Nanobody edits against the SkfA peptide export ATP-binding protein SkfE

Target, SkfE from Clostridia: MELLEYRHIYKRFGDKQVLEDINISIPRGKIIGLLGKNGQGKTTMIKLANDLLVPDQGIVLVNGQPIGVASKQIIAYLPERTYLDKNLTVAQIIAFFMDFYTDFDQDKARRLLADLDLDSRQRLNKMSKGMQEKVHLVLVMSRDADLYILDEPLGGVDPATRDYILKTILTNFKENASVLL

Starting nanobody binder, numbered sequentially along the chain: QVKLEESGGGSVQTGGSLRLTCAASGRTSHIAATGWFRQAPGKEREFVSGIEKDGTISGYADSVKGRFTISRDNAKNTVDLQMNSLKPEDTAIYYCAARLPVFSGWGPEDFEYWGQGTQVTVSS

Modelled complex:
């Protein structure tokens, strides 16, 4: 049974056909890059998997079941833009994530923050955009999810640094989880 | 967990009115803001209006200004969208969404919990 499936997916916005008969299966334990000519197709697929968009035809399945409440509990999603409350310290945000997400691993979060030289006592509004993006990625990857969906992660970070950070973080997630980026 | 349920959708003639209600249950202390979104066929989900827990209104989409009013009842844990002078262009599935305290944006990606949506159809 595949972890995530797109079966015969079609999606149109106005006159533009963005997805046409998309059939993709994501097994467990894989890091999968979505390739495309432009970002609209990739972002559309990500939104479909996060129940932020309904396909015109076809179905999206997680563990063989339609997208819904149960599937959202095993998915950790990093959207393209980070809009965390900038008046909070990183430590305060971690406390909220611990309260909200029962699968959140605070020890992993603190370890990843230390590896990235990010001070948990600092308010986000004292951090660069790139530092804020790193914090959000740490929070998402510190959940114990089955599927991590990352939409253009660390877009404000130079490509070489971004590749290094993603490689470092992605080598430390559990074997049966998959990452879609 | 926060559970959101929309009600009040249906069919109405142009110029009519509908009142949508979003009822929240579960860990409602985790809701920092509630938003109404809508999605018409072939369109992306768009922001309609939002309201903070303290009653501060985030504004209204230009297409609904003067016709829609958002309001909050903290005792009932409900957020209502009063829709007056409805037009065929208002036909869409309307979604209620809840934002956690750690987020501050008004895009769909800033909202953690979503209702299943309620259909509003406005005929000419």
């Amino acid at each position: 049974m595949e972890l995530l499936e797109y079966r015969h997916i079609y999606k149109r916005f106005g006159d533009k056909q963005v997805l046409e008969d998309i059939n993709i299966s994501i097994p467990r334990g894989k890091i999968i890059g979505l390739l495309g000519k432009n970002g609209q197709g990739k972002t559309t697929m990500i939104k479909l998997a996060n129940d932020l968009l309904v396909p015109d035809q076809g179905i999206v399945l997680v563990n063989g079941q339609p997208i819904g409440v149960a599937s959202k509990q095993i998915i950790a999603y990093l959207p393209e833009r980070t809009y965390l409350d900038k008046n909070l310290t990183v430590a305060q945000i971690i406390a909220f994530f611990m309260d909200f997400y029962t699968d959140f691993d605070q020890d992993k979060a603190r370890r990843l923050l230390a590896d990235l030289d990010l001070d948990s006592r600092q308010r986000l509004n004292k951090m660069s955009k790139g530092m804020q993006e790193k914090v959000h990625l740490v929070l998402v990857m510190s959940r114990d999810a089955d599927l991590y969906i990352l939409d253009e992660p660390l877009g404000g970070v130079d490509p070489a640094t971004r590749d290094y950070i993603l490689k470092t973080i992605l080598t430390n997630f559990k074997e049966n989880a998959s990452v879609l980026l | 967990q926060v559970k959101l349920e929309e009600s009040g959708g249906g069919s109405v003639q142009t110029g009519g009115s509908l009142r949508l209600t979003c009822a929240a249950s579960g860990r409602t202390s985790h809701i920092a803001a509630t938003g109404w979104f809508r999605q018409a066929p072939g369109k992306e989900r768009e922001f309609v209006s939002g309201i903070e827990k303290d009653g501060t209104i985030s504004g209204y989409a230009d297409s609904v200004k003067g016709r829609f009013t958002i309001s909050r009842d903290n005792a009932k844990n409900t957020v209502d969208l009063q829709m007056n002078s409805l037009k065929p262009e208002d036909t869409a599935i309307y979604y209620c969404a809840a934002r956690l305290p750690v987020f501050s944006g008004w895009g769909p990606e800033d909202f953690e919990y979503w209702g299943q949506g309620t259909q509003v159809t406005v005929s000419s």

All structures and binding outcomes here are computed predictions, and none comes from an assay.

1. The first mutant carries Pro101→Phe/Phe103→Ser in the binder's CDR3, where Pro101 rests on target Phe96 and Phe103 on target Leu84. Predicted binding is greatly reduced, and the starting sequence remains the working design. No reliable binding mode emerges, so the cause is uncertain, though replacing a rigid proline and removing an aromatic ring could each disturb the loop's fit.

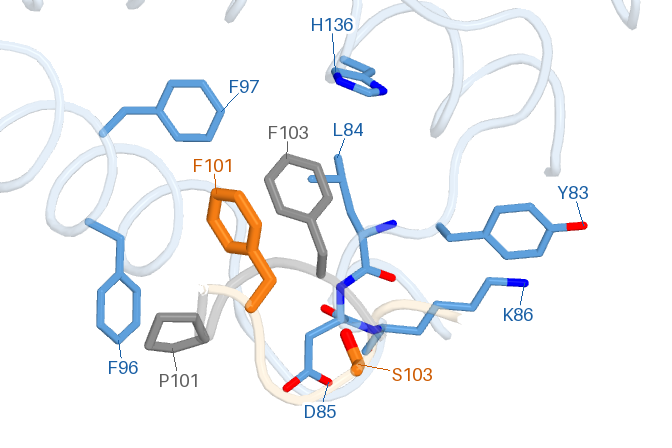
Pro101→Phe/Phe103→Ser overlaid on the earlier pose near target Leu84 and Phe96, with old side chains gray, new ones orange and target residues blue. The close-ups each come from a single predicted structure, whose polar contacts are dashed; the discussion ignores those that don't recur across predictions.

2. Ile31→Asn/Asp110→Leu/Glu112→Tyr alters CDR1 and CDR3. Binder Ile31 has no stable contact, Asp110 lies against target Tyr83, and Glu112 packs and hydrogen-bonds with target Tyr101. Predicted affinity increases, and this mutant becomes the working design. The pose shifts: Tyr112 packs against target Gln73, Phe100, Tyr101 and Arg143, hydrogen-bonding to Arg143 and the Gln73 backbone. Leu110 stays on target Tyr83, while Asn31 only grazes target Asp99. The tyrosine's reach and a nonpolar partner for Tyr83 may both contribute.

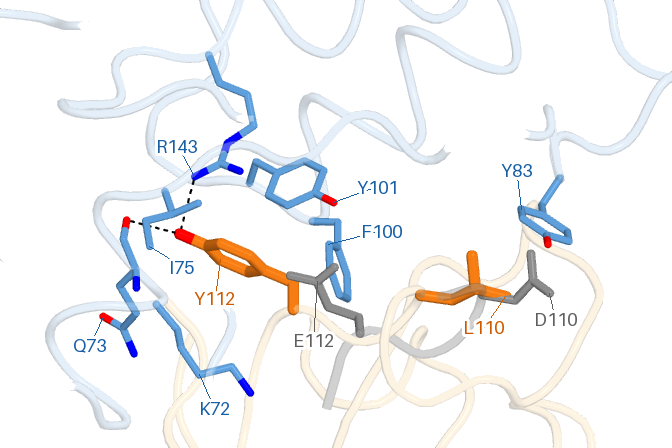
Glu112→Tyr and Asp110→Leu with target Gln73, Tyr83, Phe100, Tyr101 and Arg143.

3. In Arg27→Ile/Leu110→Gln, the CDR1 arginine being replaced hydrogen-bonds to the backbone of target Met98 and Asp99, and the leucine contacts target Tyr83. The result is a large predicted loss. Ile27 touches target Phe100 but cannot make those hydrogen bonds, and Gln110 sets a polar amide against Tyr83. Either change could be responsible.

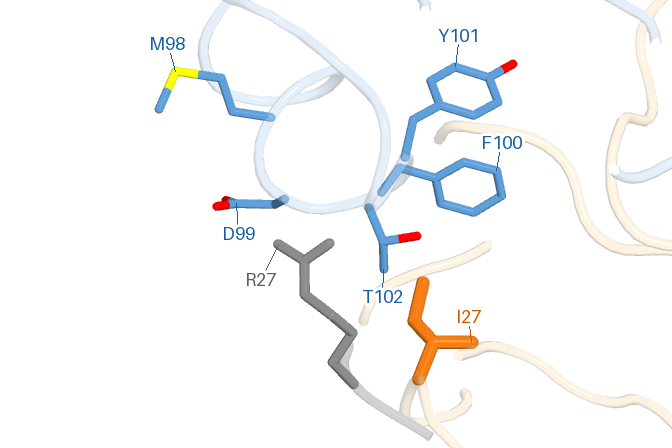
Arg27→Ile beside target Met98, Asp99, Phe100 and Thr102.

4. Ser104→Asn/Gly105→Ala changes neighbors in CDR3. Binder Ser104 shares a backbone hydrogen bond with target Tyr83, and Gly105 makes no lasting contact. The pair is expected to help and is carried forward. The backbone bond persists, both new side chains pack on target Tyr83, and binder Phe103 now reaches target Tyr83 and His136. Fuller enclosure of the tyrosine is a plausible reason, although the edits' shares cannot be separated.

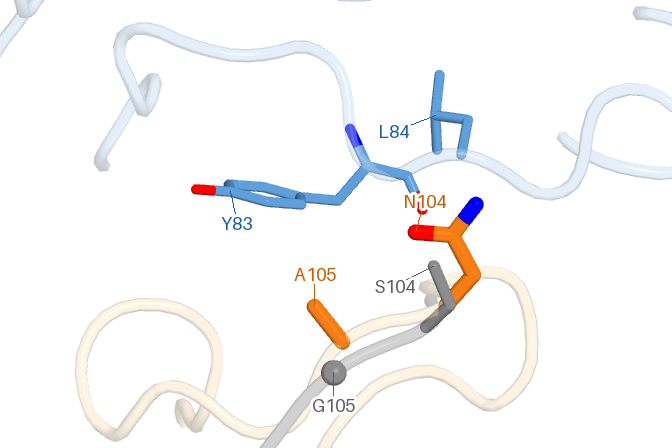
Ser104→Asn/Gly105→Ala next to target Tyr83 and Leu84.

5. Glu109→Gly removes a CDR3 side chain that lies against Tyr77, on a target strand. Predicted binding is reduced, so mutant 4 stays the working design. Gly109 only brushes target Leu52 and Tyr77. The lost packing, and perhaps a more flexible loop, could account for this.

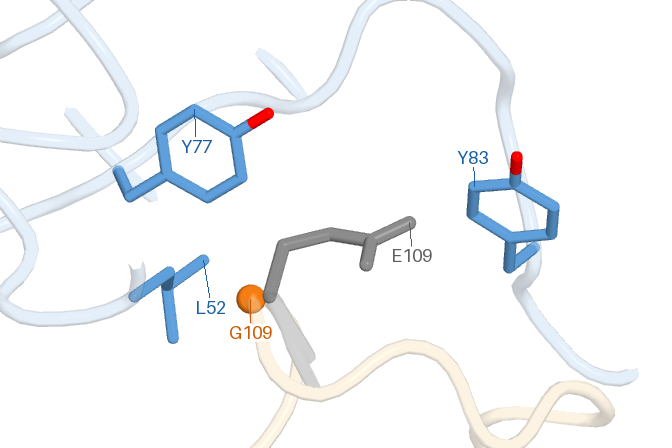
Glu109→Gly near target Leu52, Tyr77 and Tyr83.

6. The next mutant is Thr28→Ile/Ser29→Asp/Asn104→Glu. In the binder's CDR1, Thr28 skims target Asp99 and Phe100 and Ser29 has no regular partner, while in CDR3 Asn104 packs and backbone-bonds with target Tyr83. Predicted binding is essentially unchanged, and the edits are not kept. Ile28 packs on target Phe100, and Asp29 stays free. Glu104 retains the backbone bond but lies against the like-charged target Asp85, so added packing and repulsion may offset each other.

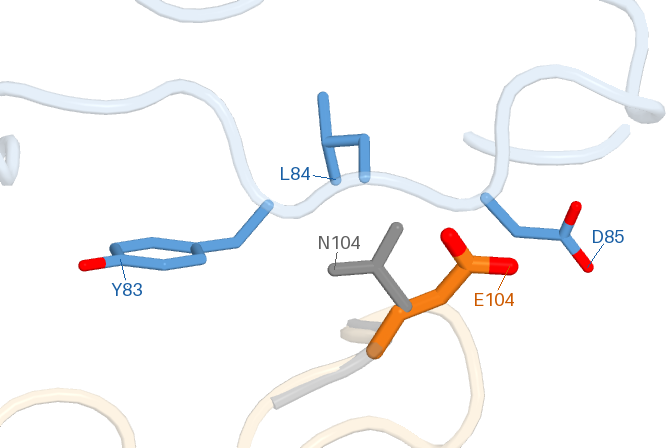
Asn104→Glu with target Tyr83, Leu84 and Asp85.

7. Phe111→Gln replaces a CDR3 ring that has only marginal contact with target Lys72. This mutant is expected to be a much weaker binder and is set aside. The model finds no dependable placement for it. So faint a contact does not explain the loss; the ring may instead support the shape of CDR3.

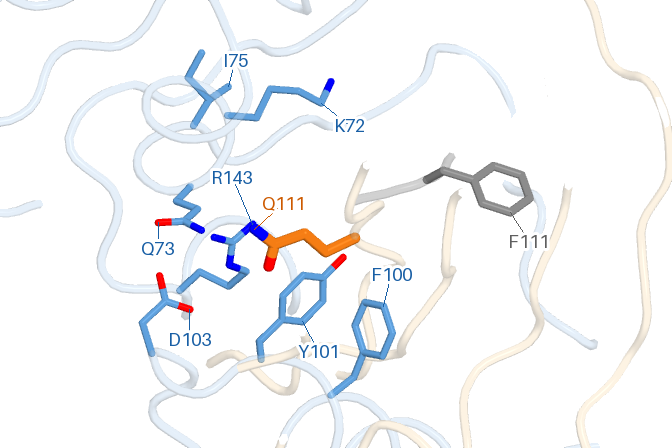
Phe111→Gln overlaid on the earlier pose, with target Lys72, Gln73, Ile75 and Tyr101.

8. Leu110→Gln now appears alone, at a binder position that packs on target Pro79 and Tyr83. Predicted affinity decreases sharply, leaving the working design as it is. Gln110 keeps Tyr83 but not Pro79, and binder Phe103 loses target Tyr83 and His136. New salt bridges from binder Arg27 to target Asp99 and binder Arg45 to target Asp51 do not compensate. The proline and aromatic ring appear to suit leucine better than an amide, which may also explain mutant 3.

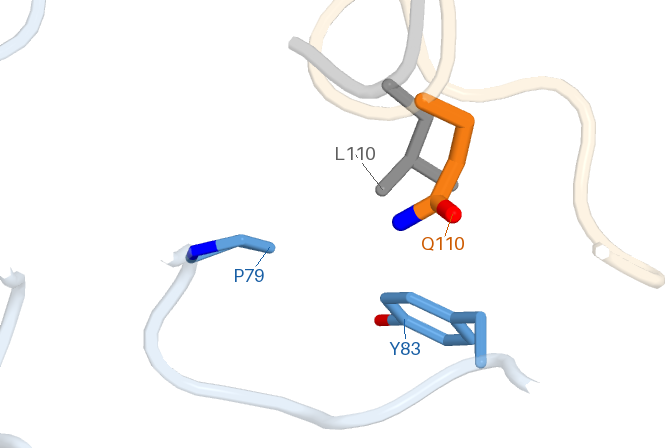
Leu110→Gln against target Pro79 and Tyr83.

9. Ser29→Glu/Leu100→Tyr/Leu110→Glu combines a CDR1 edit with two in CDR3. Binder Ser29 lacks a stable contact, Leu100 nestles among target Phe96, Phe97, Phe100 and Tyr101, and Leu110 covers target Pro79 and Tyr83. A large predicted loss follows, and the mutant is dropped. Its position on the target is unresolved. Tyrosine may crowd the aromatic cluster, and glutamate at 110 would bring charge to a largely nonpolar patch.

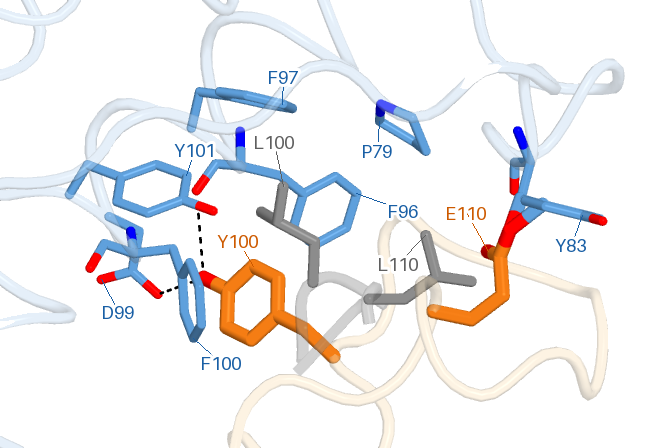
Leu100→Tyr and Leu110→Glu with target Pro79, Tyr83, Phe96, Phe97, Phe100 and Tyr101.

10. Val102→Ile enlarges a CDR3 residue that packs on target Leu88 and Phe96 and forms a backbone hydrogen bond with target Asp85. Predicted binding is improved, making this the working design. Ile102 preserves those contacts and adds target Leu84 and Ile93. The extra carbon probably fills the hydrophobic pocket between the target's loop and helix while retaining valine's β-branched shape.

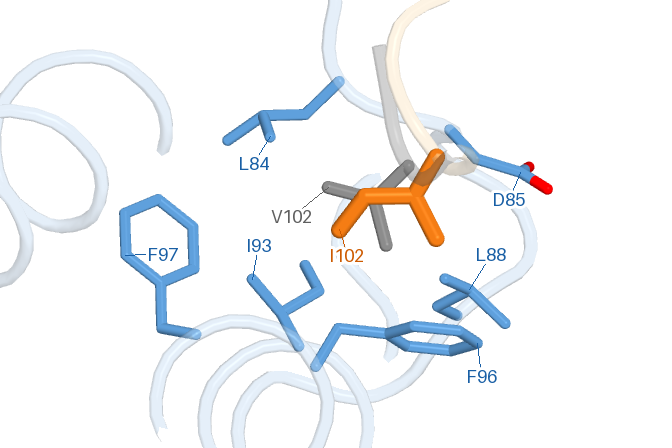
Val102→Ile among target Leu84, Asp85, Leu88, Ile93 and Phe96.

11. His30→Leu/Phe103→Arg/Tyr112→Ala affects both loops. Binder His30 hydrogen-bonds to the backbone of target Asp99 and Phe100, Phe103 packs on target Tyr83, Leu84 and His136, and Tyr112 spans target Gln73, Phe100, Tyr101 and Arg143. The combination is expected to hurt badly and is discarded. Leu30 and Arg103 hold no stable contacts, Ala112 keeps only target Tyr101, and binder Ile102 loses its bond to target Asp85. The loss is probably spread over several sites.

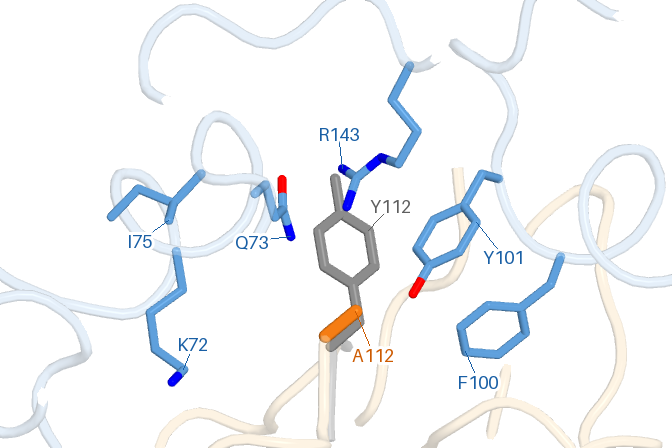
Tyr112→Ala with target Gln73, Phe100, Tyr101 and Arg143.

12. Glu109→Trp/Leu110→Arg/Tyr112→Trp lies wholly in CDR3. Binder Glu109 contacts target Tyr77, Leu110 contacts target Pro79 and Tyr83, and Tyr112 hydrogen-bonds to target Gln73 and Arg143. Predicted binding is much reduced, and mutant 10 is retained. No credible complex is obtained. Added bulk, charge at 110 and loss of the tyrosine hydroxyl are all possible causes.

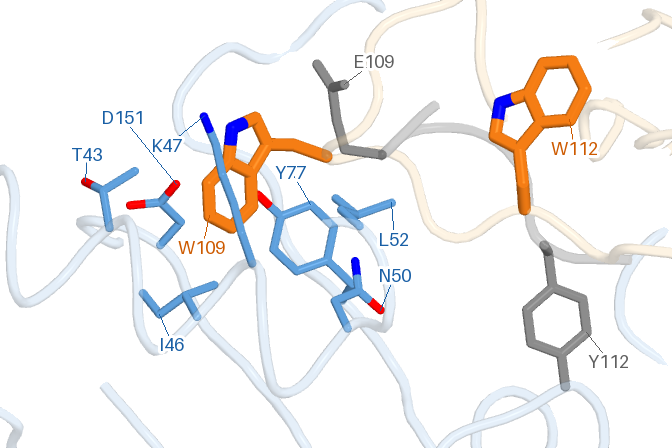
Tyr112→Trp and Glu109→Trp overlaid on the earlier pose, with target Lys47, Asn50, Leu52 and Tyr77.

13. Leu110→Met/Tyr113→Met replaces the binder's leucine on target Pro79 and Tyr83 and a CDR3 tyrosine that packs on target Phe100 and hydrogen-bonds to its backbone. Predicted affinity decreases steeply, and neither edit is kept. Both methionines retain the packing partners, but the hydrogen bond disappears and binder Phe103 leaves target His136. The missing hydroxyl and the more flexible side chains may matter, though the contact changes are modest for such a loss.

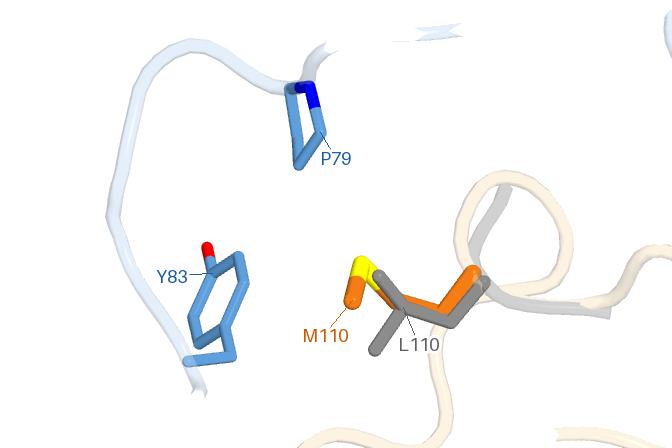
Leu110→Met beside target Pro79 and Tyr83.

14. In Arg99→Trp/Asn104→Leu, binder Arg99 of CDR3 scarcely reaches target Phe100, and Asn104 packs and backbone-bonds with target Tyr83. The predicted loss is large, so the working design stands. Trp99 adds no real contact, while Leu104 keeps the backbone bond but packs on target Leu84 and Asp85 instead. Binder Leu100, Pro101 and Ile102 lose target Tyr101, Phe96 and Ile93, respectively, suggesting that one or both edits unseat the loop.

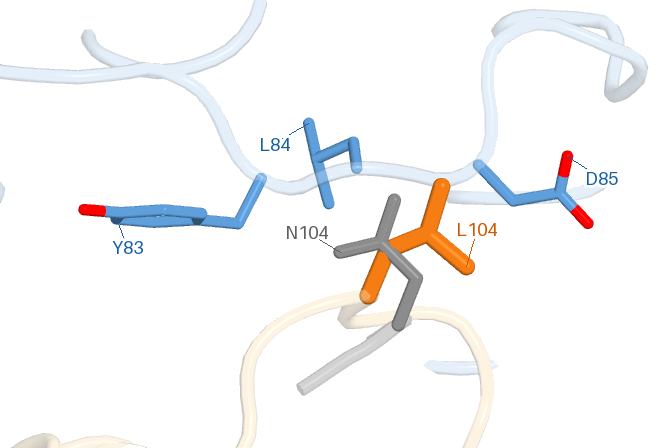
Asn104→Leu with target Tyr83, Leu84 and Asp85.

15. Pro101→Ala/Ile102→Leu/Tyr113→Met again changes CDR3. Binder Pro101 rests on target Phe96, Ile102 fills the adjoining pocket and backbone-bonds to target Asp85, and Tyr113 engages target Phe100. The mutant is expected to be a far weaker binder and is not pursued. Ala101 disengages, Leu102 loses target Leu88 and the Asp85 bond, and Met113 packs without a hydrogen bond. Hydrophobic character alone seems insufficient, with ring rigidity, branching or the hydroxyl likely to count too.

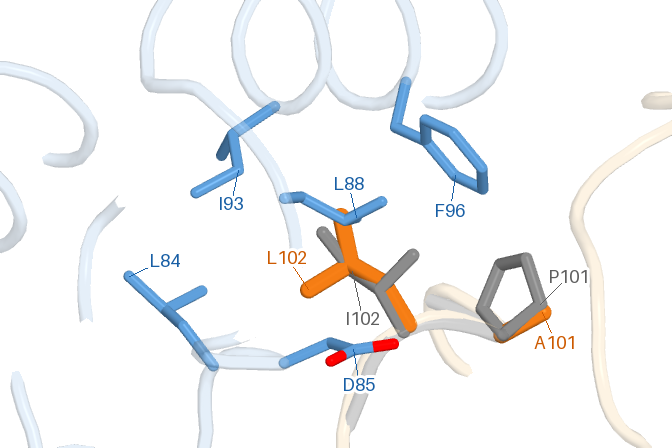
Ile102→Leu and Pro101→Ala with target Leu84, Asp85, Leu88, Ile93 and Phe96.

16. Ser29→Lys/Arg99→Met/Phe103→Leu replaces a CDR1 serine now hydrogen-bonded to target Asp99, a CDR3 arginine grazing target Phe100, and the ring on target Tyr83, Leu84 and His136. Predicted binding is about unchanged, and mutant 10 remains the working design. Lys29 has no regular partner, Met99 stays peripheral, and Leu103 retains target Tyr83 and Leu84. This suggests that a smaller hydrophobic residue can serve at 103 and that the serine's bond is dispensable.

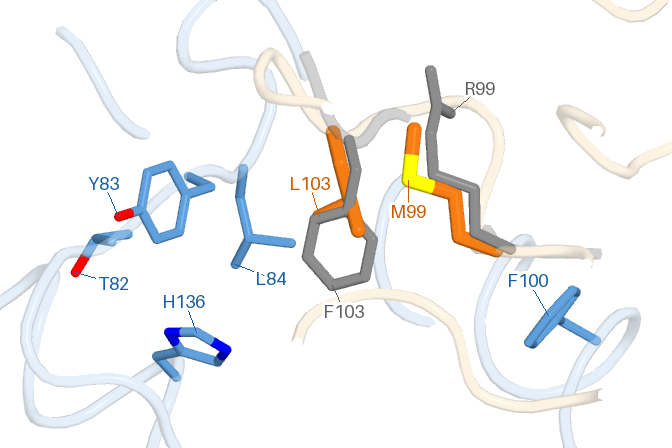
Phe103→Leu and Arg99→Met with target Tyr83, Leu84, Phe100 and His136.

17. Asn104→Ser/Tyr112→Glu restores two starting residues. Binder Asn104 lies on target Tyr83, and Tyr112 bridges target Gln73, Phe100, Tyr101 and Arg143. Predicted affinity decreases, and the reversions are not kept. Ser104 trades packing for a further hydrogen bond to the Tyr83 backbone. Glu112 still touches target Phe100 and Tyr101 and forms a salt bridge with Arg143, but loses Gln73. The new polar contacts apparently fail to make up for those given up.

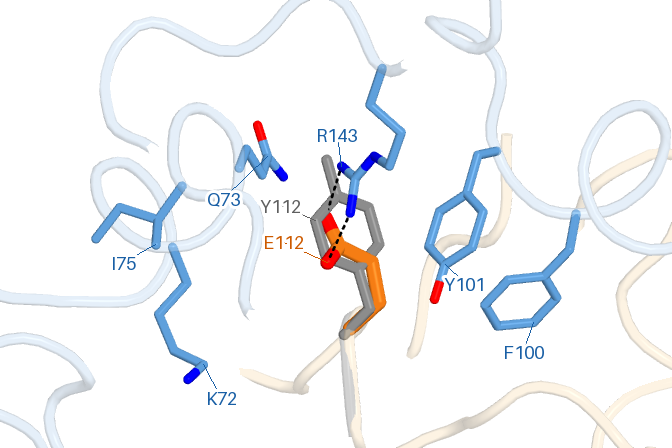
Tyr112→Glu with target Gln73, Phe100, Tyr101 and Arg143.

The best design overall is mutant 10, which carries Ile31→Asn/Val102→Ile/Ser104→Asn/Gly105→Ala/Asp110→Leu/Glu112→Tyr. Its interface is modelled with confidence, and its predicted binding is greatly improved over the start.

Final sequence: QVKLEESGGGSVQTGGSLRLTCAASGRTSHNAATGWFRQAPGKEREFVSGIEKDGTISGYADSVKGRFTISRDNAKNTVDLQMNSLKPEDTAIYYCAARLPIFNAWGPELFYYWGQGTQVTVSS

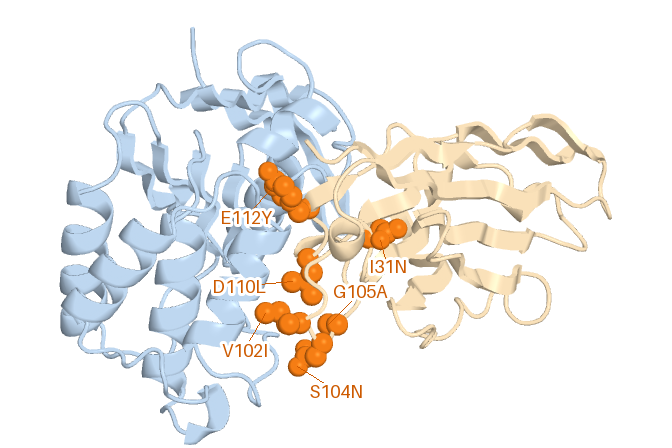
The whole final complex, with the target pale blue, the binder pale orange and side chains that differ from the start as orange spheres.

The predictions favor a binder whose CDR3 fits closely against the target's aromatic and aliphatic surface. Binder Leu100 and Pro101 cover the helix around target Phe96, and isoleucine is preferred to valine at 102, in the pocket of target Leu84, Leu88, Ile93 and Phe96. Position 103 appears to need a hydrophobic side chain, phenylalanine or leucine. Binder Asn104, Ala105 and Leu110 surround target Tyr83, with the backbones of 102 and 104 bonded to target Asp85 and Tyr83.

The favored design also has tyrosines that combine packing with hydrogen bonding, at 112 toward target Gln73 and Arg143 and at 113 toward target Phe100. Binder Arg27 and His30 provide polar contacts around target Asp99, while positions 28 and 29 seem more tolerant.

Single edits argue most directly against glutamine at binder positions 110 and 111 and glycine at 109. Combined edits, less conclusively, disfavor charge or methionine at 110, a polar residue at 103, extra bulk at 100, and replacement of Pro101, Tyr112 or Tyr113.